Redesigning an antibody against a DUF5615 domain-containing protein

The target was a DUF5615 domain-containing protein from Candidatus Pacearchaeota archaeon, and the binder was an antibody Fv with a heavy chain (HC) and a light chain (LC), each numbered straight along its own sequence.

Target: MLKTKFLSDEDVDARLVKYLIKEGVDISYGEKGLNNSKLYSFACEENRAILTRDKDFLNTEFFSASNLPLILVLRIHPPELSKLKPKVLNFIKNLSEDKLRKTWELREEGAILVGT

Starting antibody, HC then LC: VH: QVQLVESGPGRVKPSQTLSLTCTVSGDSISSRGSLWNWIRQPAGKELEWIGRINSGGDPSYNPSLKSRVTISVDRSKNEFSLTLNSVTAADTAVYFCGRKKKGRGISYWGQGTLVTVSS VL: AIQMTQSPSTLSASVGDRVTITCRASQDVHDELAWYQQKPGKAPKLLIYDASKLQSGVPTRFSGSGSGTEFTLTISSLQPDDFASYYCQQSLFGYTFGRGTKVEIK

Predicted structure:
Amino acid sequence: MLKTKFLSDEDVDARLVKYLIKEGVDISYGEKGLNNSKLYSFACEENRAILTRDKDFLNTEFFSASNLPLILVLRIHPPELSKLKPKVLNFIKNLSEDKLRKTWELREEGAILVGT
Amino acid sequence: QVQLVESGPGRVKPSQTLSLTCTVSGDSISSRGSLWNWIRQPAGKELEWIGRINSGGDPSYNPSLKSRVTISVDRSKNEFSLTLNSVTAADTAVYFCGRKKKGRGISYWGQGTLVTVSS
Amino acid sequence: AIQMTQSPSTLSASVGDRVTITCRASQDVHDELAWYQQKPGKAPKLLIYDASKLQSGVPTRFSGSGSGTEFTLTISSLQPDDFASYYCQQSLFGYTFGRGTKVEIK
Repeated sequence: MLKTKFLSDEDVDARLVKYLIKEGVDISYGEKGLNNSKLYSFACEENRAILTRDKDFLNTEFFSASNLPLILVLRIHPPELSKLKPKVLNFIKNLSEDKLRKTWELREEGAILVGT
Repeated sequence: QVQLVESGPGRVKPSQTLSLTCTVSGDSISSRGSLWNWIRQPAGKELEWIGRINSGGDPSYNPSLKSRVTISVDRSKNEFSLTLNSVTAADTAVYFCGRKKKGRGISYWGQGTLVTVSS
Repeated sequence: AIQMTQSPSTLSASVGDRVTITCRASQDVHDELAWYQQKPGKAPKLLIYDASKLQSGVPTRFSGSGSGTEFTLTISSLQPDDFASYYCQQSLFGYTFGRGTKVEIK
């Protein structure tokens, strides 16, 4: 099992983050009020994957995943906690080396690799 | 106050390995939010970032040097080190270690050590 | 790789002058830019971080501005201690330094 660490964007429901912590995921919130560039910079420096709802992170030419473990963009609408919890935890627990340094979009039908 | 001191040989032969150590005093190498950097400067030229290692021991390197560079920590000695393989004359420079805090710049620097690559 | 273009490369000035140094990034680095001062034979000294935030202990005659791709370091009234080289550095996509600006006595 990979021990990938996460940094959560402020737009992710705190109850989801607390649940992930409870399930043994090393995840923290970014500082309040961080813009996307600062969140990205901190994630790279701390070697943490990004967990976010912000579609700006789908721009892989600007937010390259090559300098951090991965980027996971939540695209489940509406963002119901009962749907998010199992899907996010399952993605994290089934991480393998081939998913690293890539950008993933998590939809209701599953995780989708965003084009390089 | 935080102090950084570079140490290592001042001269390295071409094709050999350059090894430097930065000794840290006044703070722990494991201090949260600290990023431990190596930077070099050839005579009369620009500063070049070599790489960093975070407090968790995760390194990150300048892509132009990545294939030859290793940065590591020795927590028991409160030190971090640089290894640069297969050196050439182009690697002759003053080498600095530096501490960056997350969200800030590199505010603590060593005095620098000259490394000359020559036969 | 991000390139940082710094201008001018050399600047002659007198004590009391207002000095402006510019730095241009090859792509958007938001506010992830720092300025350093370096004197011959010495390590660089941090002046400004996050484009405009003054490092503790740095005189208020130093200021930084800009965002995105265009950044400026200003010295409002040059002092004898300010004759040095100045470097910008971006920190969003690894770390890249500019080539420097040498401020010389006129």

Every structure and every binding change described here was computed by a model that judges predicted interfaces; none was measured.

The first mutant paired HC K102N with LC H30Y. Engineered into the baseline, these replacements were predicted to loosen binding to the target, by a wide margin. In the baseline, K102 in CDR-H3 lay against the target's F42 and E46 and formed a salt bridge with E46, while H30 in CDR-L1 rested on the target's S37. The mutant gave no trustworthy placement for either new residue. Asparagine carries no charge to pair with E46, which may have contributed, but the two replacements could not be separated.

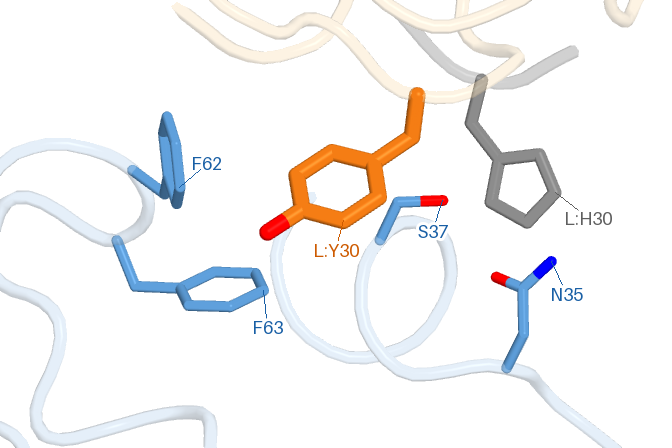
LC H30Y is drawn with the old side chain in gray, the new one in orange and the target's N35, S37, F62 and F63 in blue. Each close-up shows one of several predicted models, with close polar atoms joined by dashes; the text counts only contacts that most of the models share.

The second mutant kept that pair and added a third replacement: HC K102N, LC H30Y and LC L92R. Should the binder carry all three, its affinity for the target was predicted to fall, again heavily. L92, in CDR-L3, had packed against the target's S37 and S41. Arginine is longer and charged, so it could not simply stand in for leucine there. The model offered no dependable position for any of the three, so L92R could not be judged by itself.

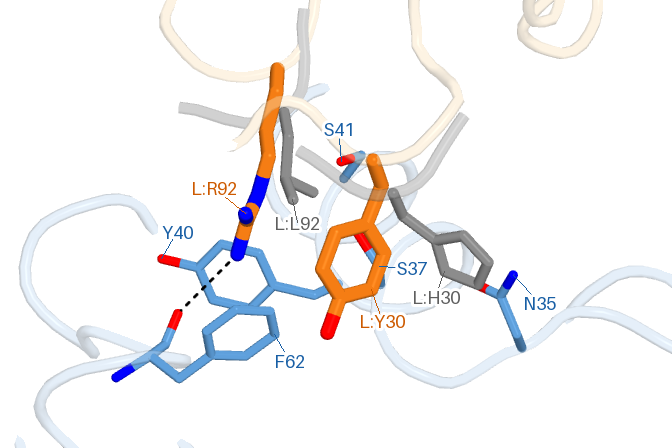
LC L92R and LC H30Y are shown near the target's N35, S37, Y40, S41 and F62.

Next came a single replacement in CDR-H1, HC L35R. The predicted binding call was weakened relative to the baseline, and strongly so. L35 had packed on the target's E45, a helix residue. An arginine might have been expected to pair with that acid, yet the modelled complex was too uncertain to show any such contact. Perhaps the larger, charged side chain did not fit where leucine had, but the contacts do not settle it.

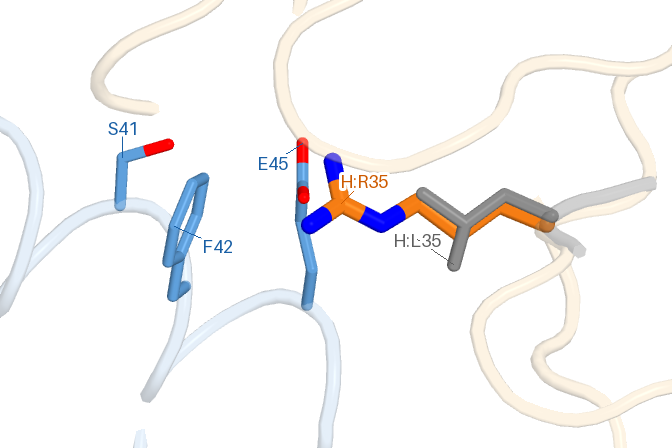
HC L35R is laid onto the earlier design's pose, beside the target's S41, F42 and E45.

I then looked at HC L35N, HC D58L and LC S91L together. Predicted call: reduces binding, by a large amount. L35 had its packing on the target's E45. D58, in CDR-H2, hydrogen-bonded to the target's N47 and packed on it, and S91 in CDR-L3 made only slight contact with the target's S41. Leucine at 58 cannot make a side-chain hydrogen bond, a plausible part of the loss. With the new interface unresolved, the blame could not be divided among the three.

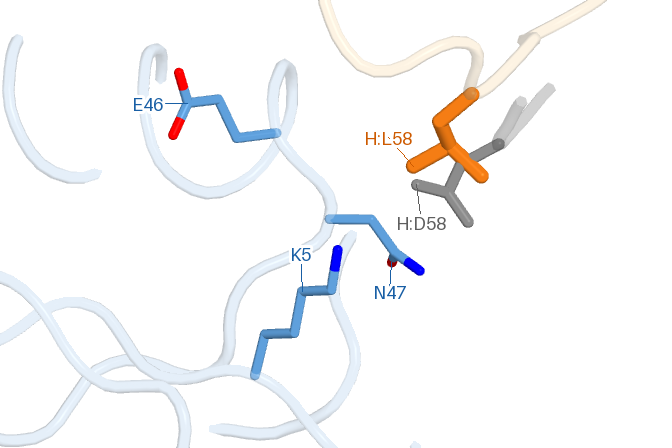
HC D58L is shown with the target's K5, E46 and N47.

The following mutant changed two neighbors in CDR-L3, LC L92R and LC F93T. With both, the binder was expected to bind more tightly, a plain gain. R92 hydrogen-bonded to the target's S37, and its side chain also reached the backbone of F62 while packing on Y40 and F62. T93 kept F93's packing on Y40 but gave up F62. Nearby, LC E32 exchanged its salt bridge with the target's K38 for a hydrogen bond to S37. Arginine's long, polar side chain probably suited this mix of polar groups and aromatic rings, though neither replacement was isolated. Both were carried forward into the baseline.

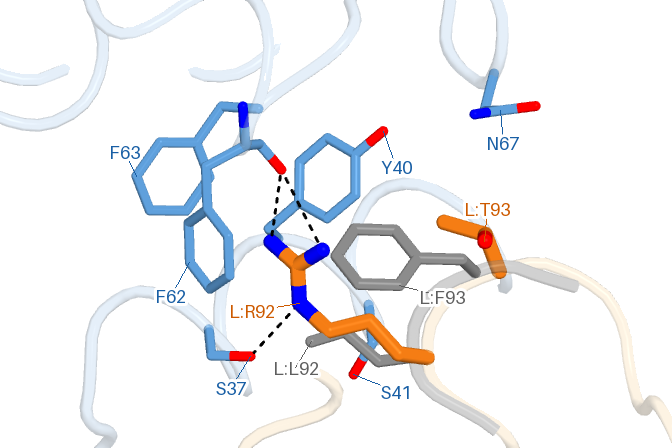
LC L92R and LC F93T are shown with the target's S37, Y40, S41, F62, F63 and N67.

On that new baseline came HC G103T, LC D31E and LC E32I. The trio was predicted to render the binder much less potent than the baseline. G103 had only grazed the target's F42. D31 formed a salt bridge with the target's K38, and E32 hydrogen-bonded to S37 and S41 while packing on K38. D31E preserved the negative charge, but isoleucine at 32 offered neither charge nor hydrogen bonds, which may have hurt. No new contact could be read with confidence, and the three effects stayed entangled.

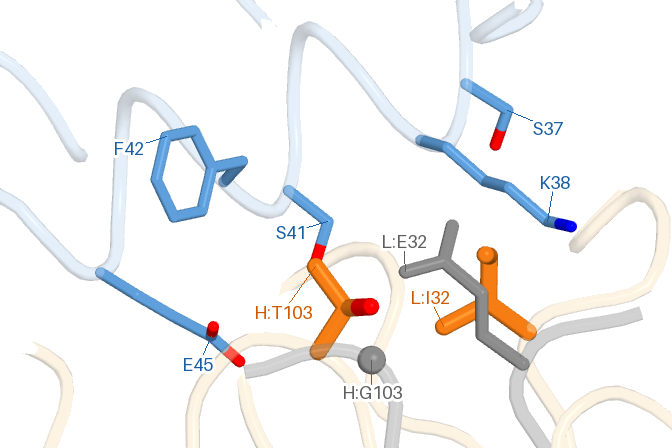
LC E32I and HC G103T are shown with the target's S37, K38, S41, F42 and E45.

HC K102N then appeared alone. Engineered into the baseline, this replacement was predicted to loosen binding to the target, by a large margin. K102 still packed on the target's F42 and E46 and held its salt bridge with E46. Asparagine is shorter and neutral, so losing that charge pairing is a reasonable suspect. The model could not place N102 securely. This was the cleaner test: in these surroundings, K102N was enough to cause the predicted loss without help.

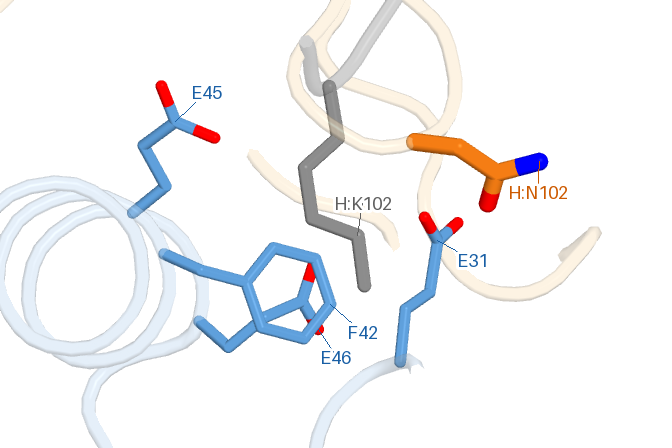
HC K102N is shown with the target's E31, F42, E45 and E46.

Another single replacement followed in CDR-L2, LC D50H. Should the binder carry it, its affinity for the target was predicted to fall sharply. D50 had formed a salt bridge with the target's K38, on the helix. Histidine lacks aspartate's negative charge, so the attraction to that lysine was probably lost. No settled arrangement emerged for H50, so its new surroundings remained unknown.

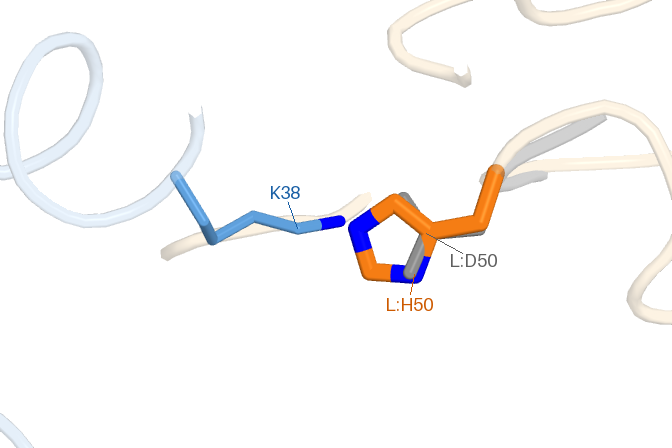
LC D50H is laid onto the earlier design's pose, beside the target's K38.

Then came HC K102P, LC H30Y and LC R92L, the last restoring the starting residue at 92. The predicted binding call was greatly weakened relative to the baseline. At stake were K102's contacts with the target's F42 and E46, H30's hydrogen bond to N35 and packing on S37, and R92's links to S37, Y40 and F62. Neither proline nor leucine has a polar side chain to replace what was there, a likely handicap. The predicted complex was too unsure to assign shares.

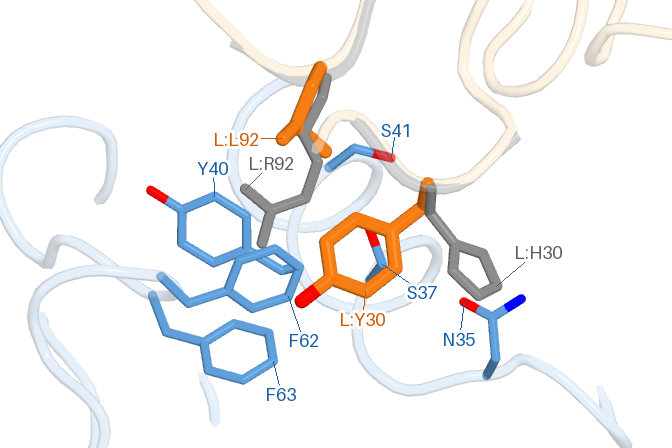
LC R92L and LC H30Y are laid onto the earlier design's pose, near the target's N35, S37, Y40, S41, F62 and F63.

I looked next at HC K102N again, now with HC R104E and LC S91I. Predicted call: enhances binding, plainly. N102 packed on the target's F42 and hydrogen-bonded to E45 and E46. Those hydrogen bonds may have made up for the lost salt bridge. Residue 104 had no steady target contact before or after, I91 merely brushed E45, and LC Y95 gained packing on E45. K102N had failed in the model without these companions, but the contacts do not show which one mattered. All three replacements entered the baseline.

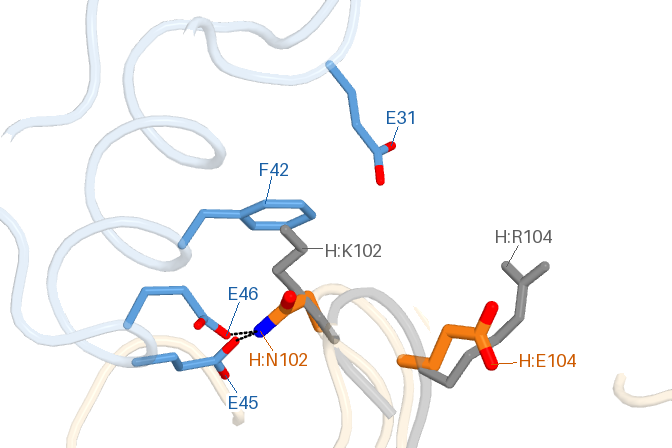
HC K102N and HC R104E are shown with the target's E31, F42, E45 and E46.

The next mutant carried HC L35M and LC D28L. With these, the binder was expected to bind less tightly, a plain loss. Yet M35 still packed on the target's E45, and L28, in CDR-L1, still packed on F62 as D28 had. HC R32 even gained a hydrogen bond to the target's S28 and a salt bridge with E46, while HC N102 lost its hydrogen bond to E46. That lost bond may have counted, but the contacts as a whole do not explain the result.

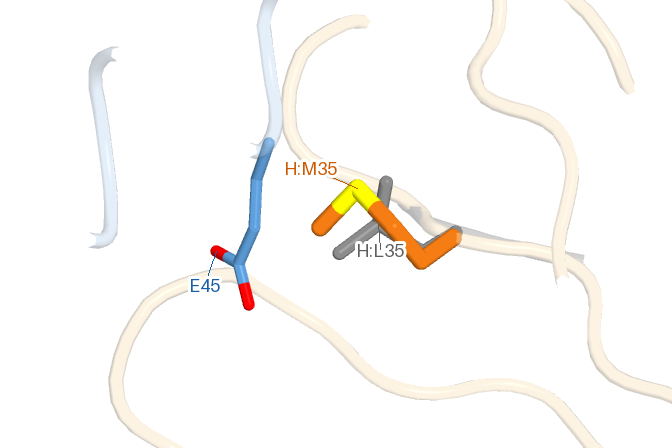
HC L35M is shown with the target's E45.

LC G94L, in CDR-L3, came by itself. It was predicted to render the binder more potent than the baseline at binding the target, again a plain gain. G94 had no steady contact with the target; L94 made a light one with N67, in a loop. Leucine supplies a side chain where glycine has none, which may have helped fill space at this edge. So slight a contact explains only part of the gain. L94 joined the baseline.

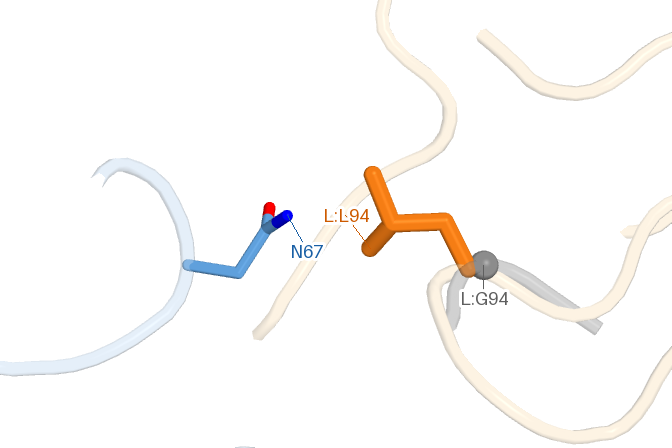
LC G94L is shown with the target's N67.

Next, HC D58S, LC D28M and LC E32N were combined. Engineered into the baseline, they were predicted to loosen binding to the target, clearly though not drastically. S58 kept D58's contacts with the target's N47 but lost its salt bridge with K5. M28 lost the packing on F62, and N32 kept its hydrogen bond to S37 but lost S41 and K38. R92 also stopped packing on F62. LC D31 gained a salt bridge with K38, and the backbones of I91 and R92 each gained a hydrogen bond to S41. Removing acids that faced lysines probably outweighed those gains, though the shares are unknown.

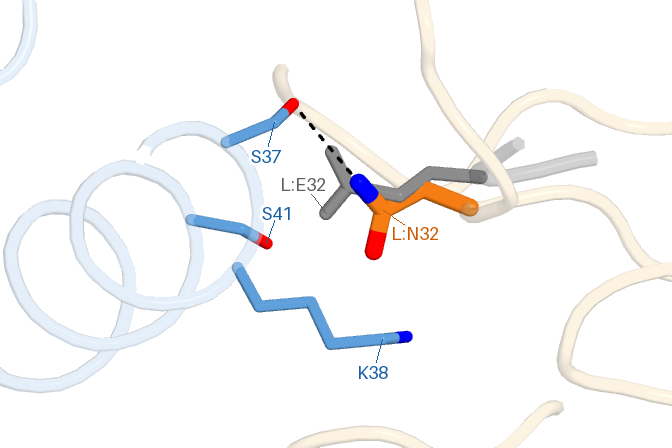
LC E32N is shown with the target's S37, K38 and S41.

LC L94F tested an aromatic side chain at the recently changed position. Should the binder carry it, its affinity for the target was predicted to fall, by a plain amount. F94 touched the target's N67 as lightly as L94 had, and LC D31 gained a salt bridge with K38. The contacts therefore do not account for the drop; the bulkier ring may have fitted less comfortably.

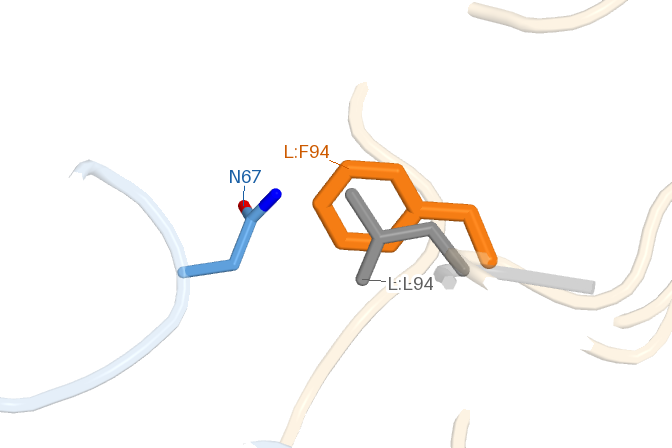
LC L94F is shown with the target's N67.

HC R52K, in CDR-H2, swapped one positive residue for another. The predicted binding call was far weaker than the baseline. R52's side chain had hydrogen-bonded to the backbone of the target's C44 and packed on E45; K52 only skimmed both. HC D58 lost its salt bridge with K5, while LC D31 gained one with K38 and the backbone of R92 gained a hydrogen bond to S41. Lysine keeps the charge but has fewer hydrogen-bonding groups than arginine, so charge alone was probably not enough.

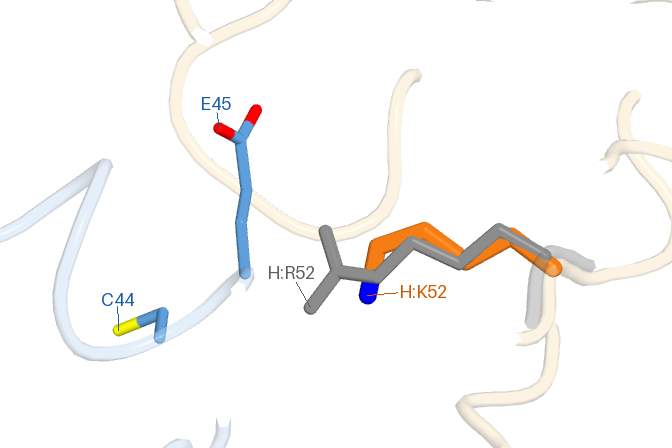
HC R52K is shown with the target's C44 and E45.

That left the baseline with LC G94L as the overall best. It combined HC K102N and R104E with LC S91I, L92R, F93T and G94L, and it was predicted to bind far better than the starting antibody.

Final antibody, HC then LC: VH: QVQLVESGPGRVKPSQTLSLTCTVSGDSISSRGSLWNWIRQPAGKELEWIGRINSGGDPSYNPSLKSRVTISVDRSKNEFSLTLNSVTAADTAVYFCGRKKNGEGISYWGQGTLVTVSS VL: AIQMTQSPSTLSASVGDRVTITCRASQDVHDELAWYQQKPGKAPKLLIYDASKLQSGVPTRFSGSGSGTEFTLTISSLQPDDFASYYCQQIRTLYTFGRGTKVEIK

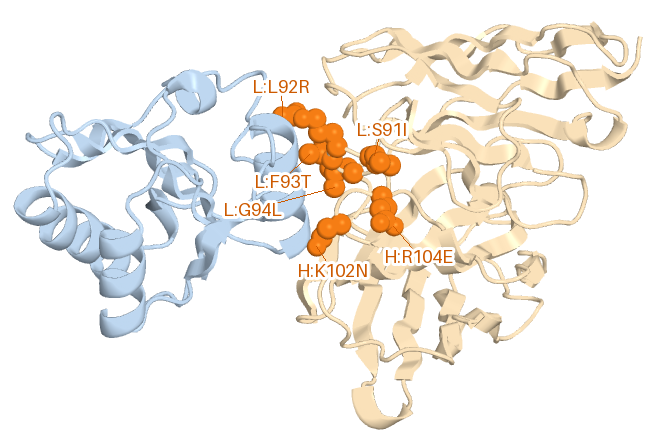
The whole final complex is shown with the target in pale blue, the binder in pale orange and the side chains that differ from the start as orange spheres.

What did this target want from a binder? The predictions favored acids facing its K38: LC D50 had the clearest support, while LC E32 was only ever changed in company. They favored arginine at HC 52, where even lysine fell well short. Around the target's S37, Y40 and F62, they favored arginine at LC 92 alongside T93, though that pair was never split. At LC 94, leucine was preferred to both glycine and phenylalanine.

Near the target's E45 and E46, HC position 102 needed a polar partner, and asparagine served only with R104E and S91I present. HC L35 looked best left alone, although only L35R was tested singly. HC D58, with its links to K5 and N47, also seemed worth keeping, on less certain evidence. HC N54 and K100 contacted E45 but were never varied. LC K53 sat near K38 with the same charge, so a neutral or acidic residue there would be a reasonable idea to test.

The predictions advise against stripping charge from residues that face opposite charges, unless neighboring changes compensate. They also warn against judging by a single new contact: LC D31 gained its salt bridge with K38 in three mutants that were all predicted to bind less well.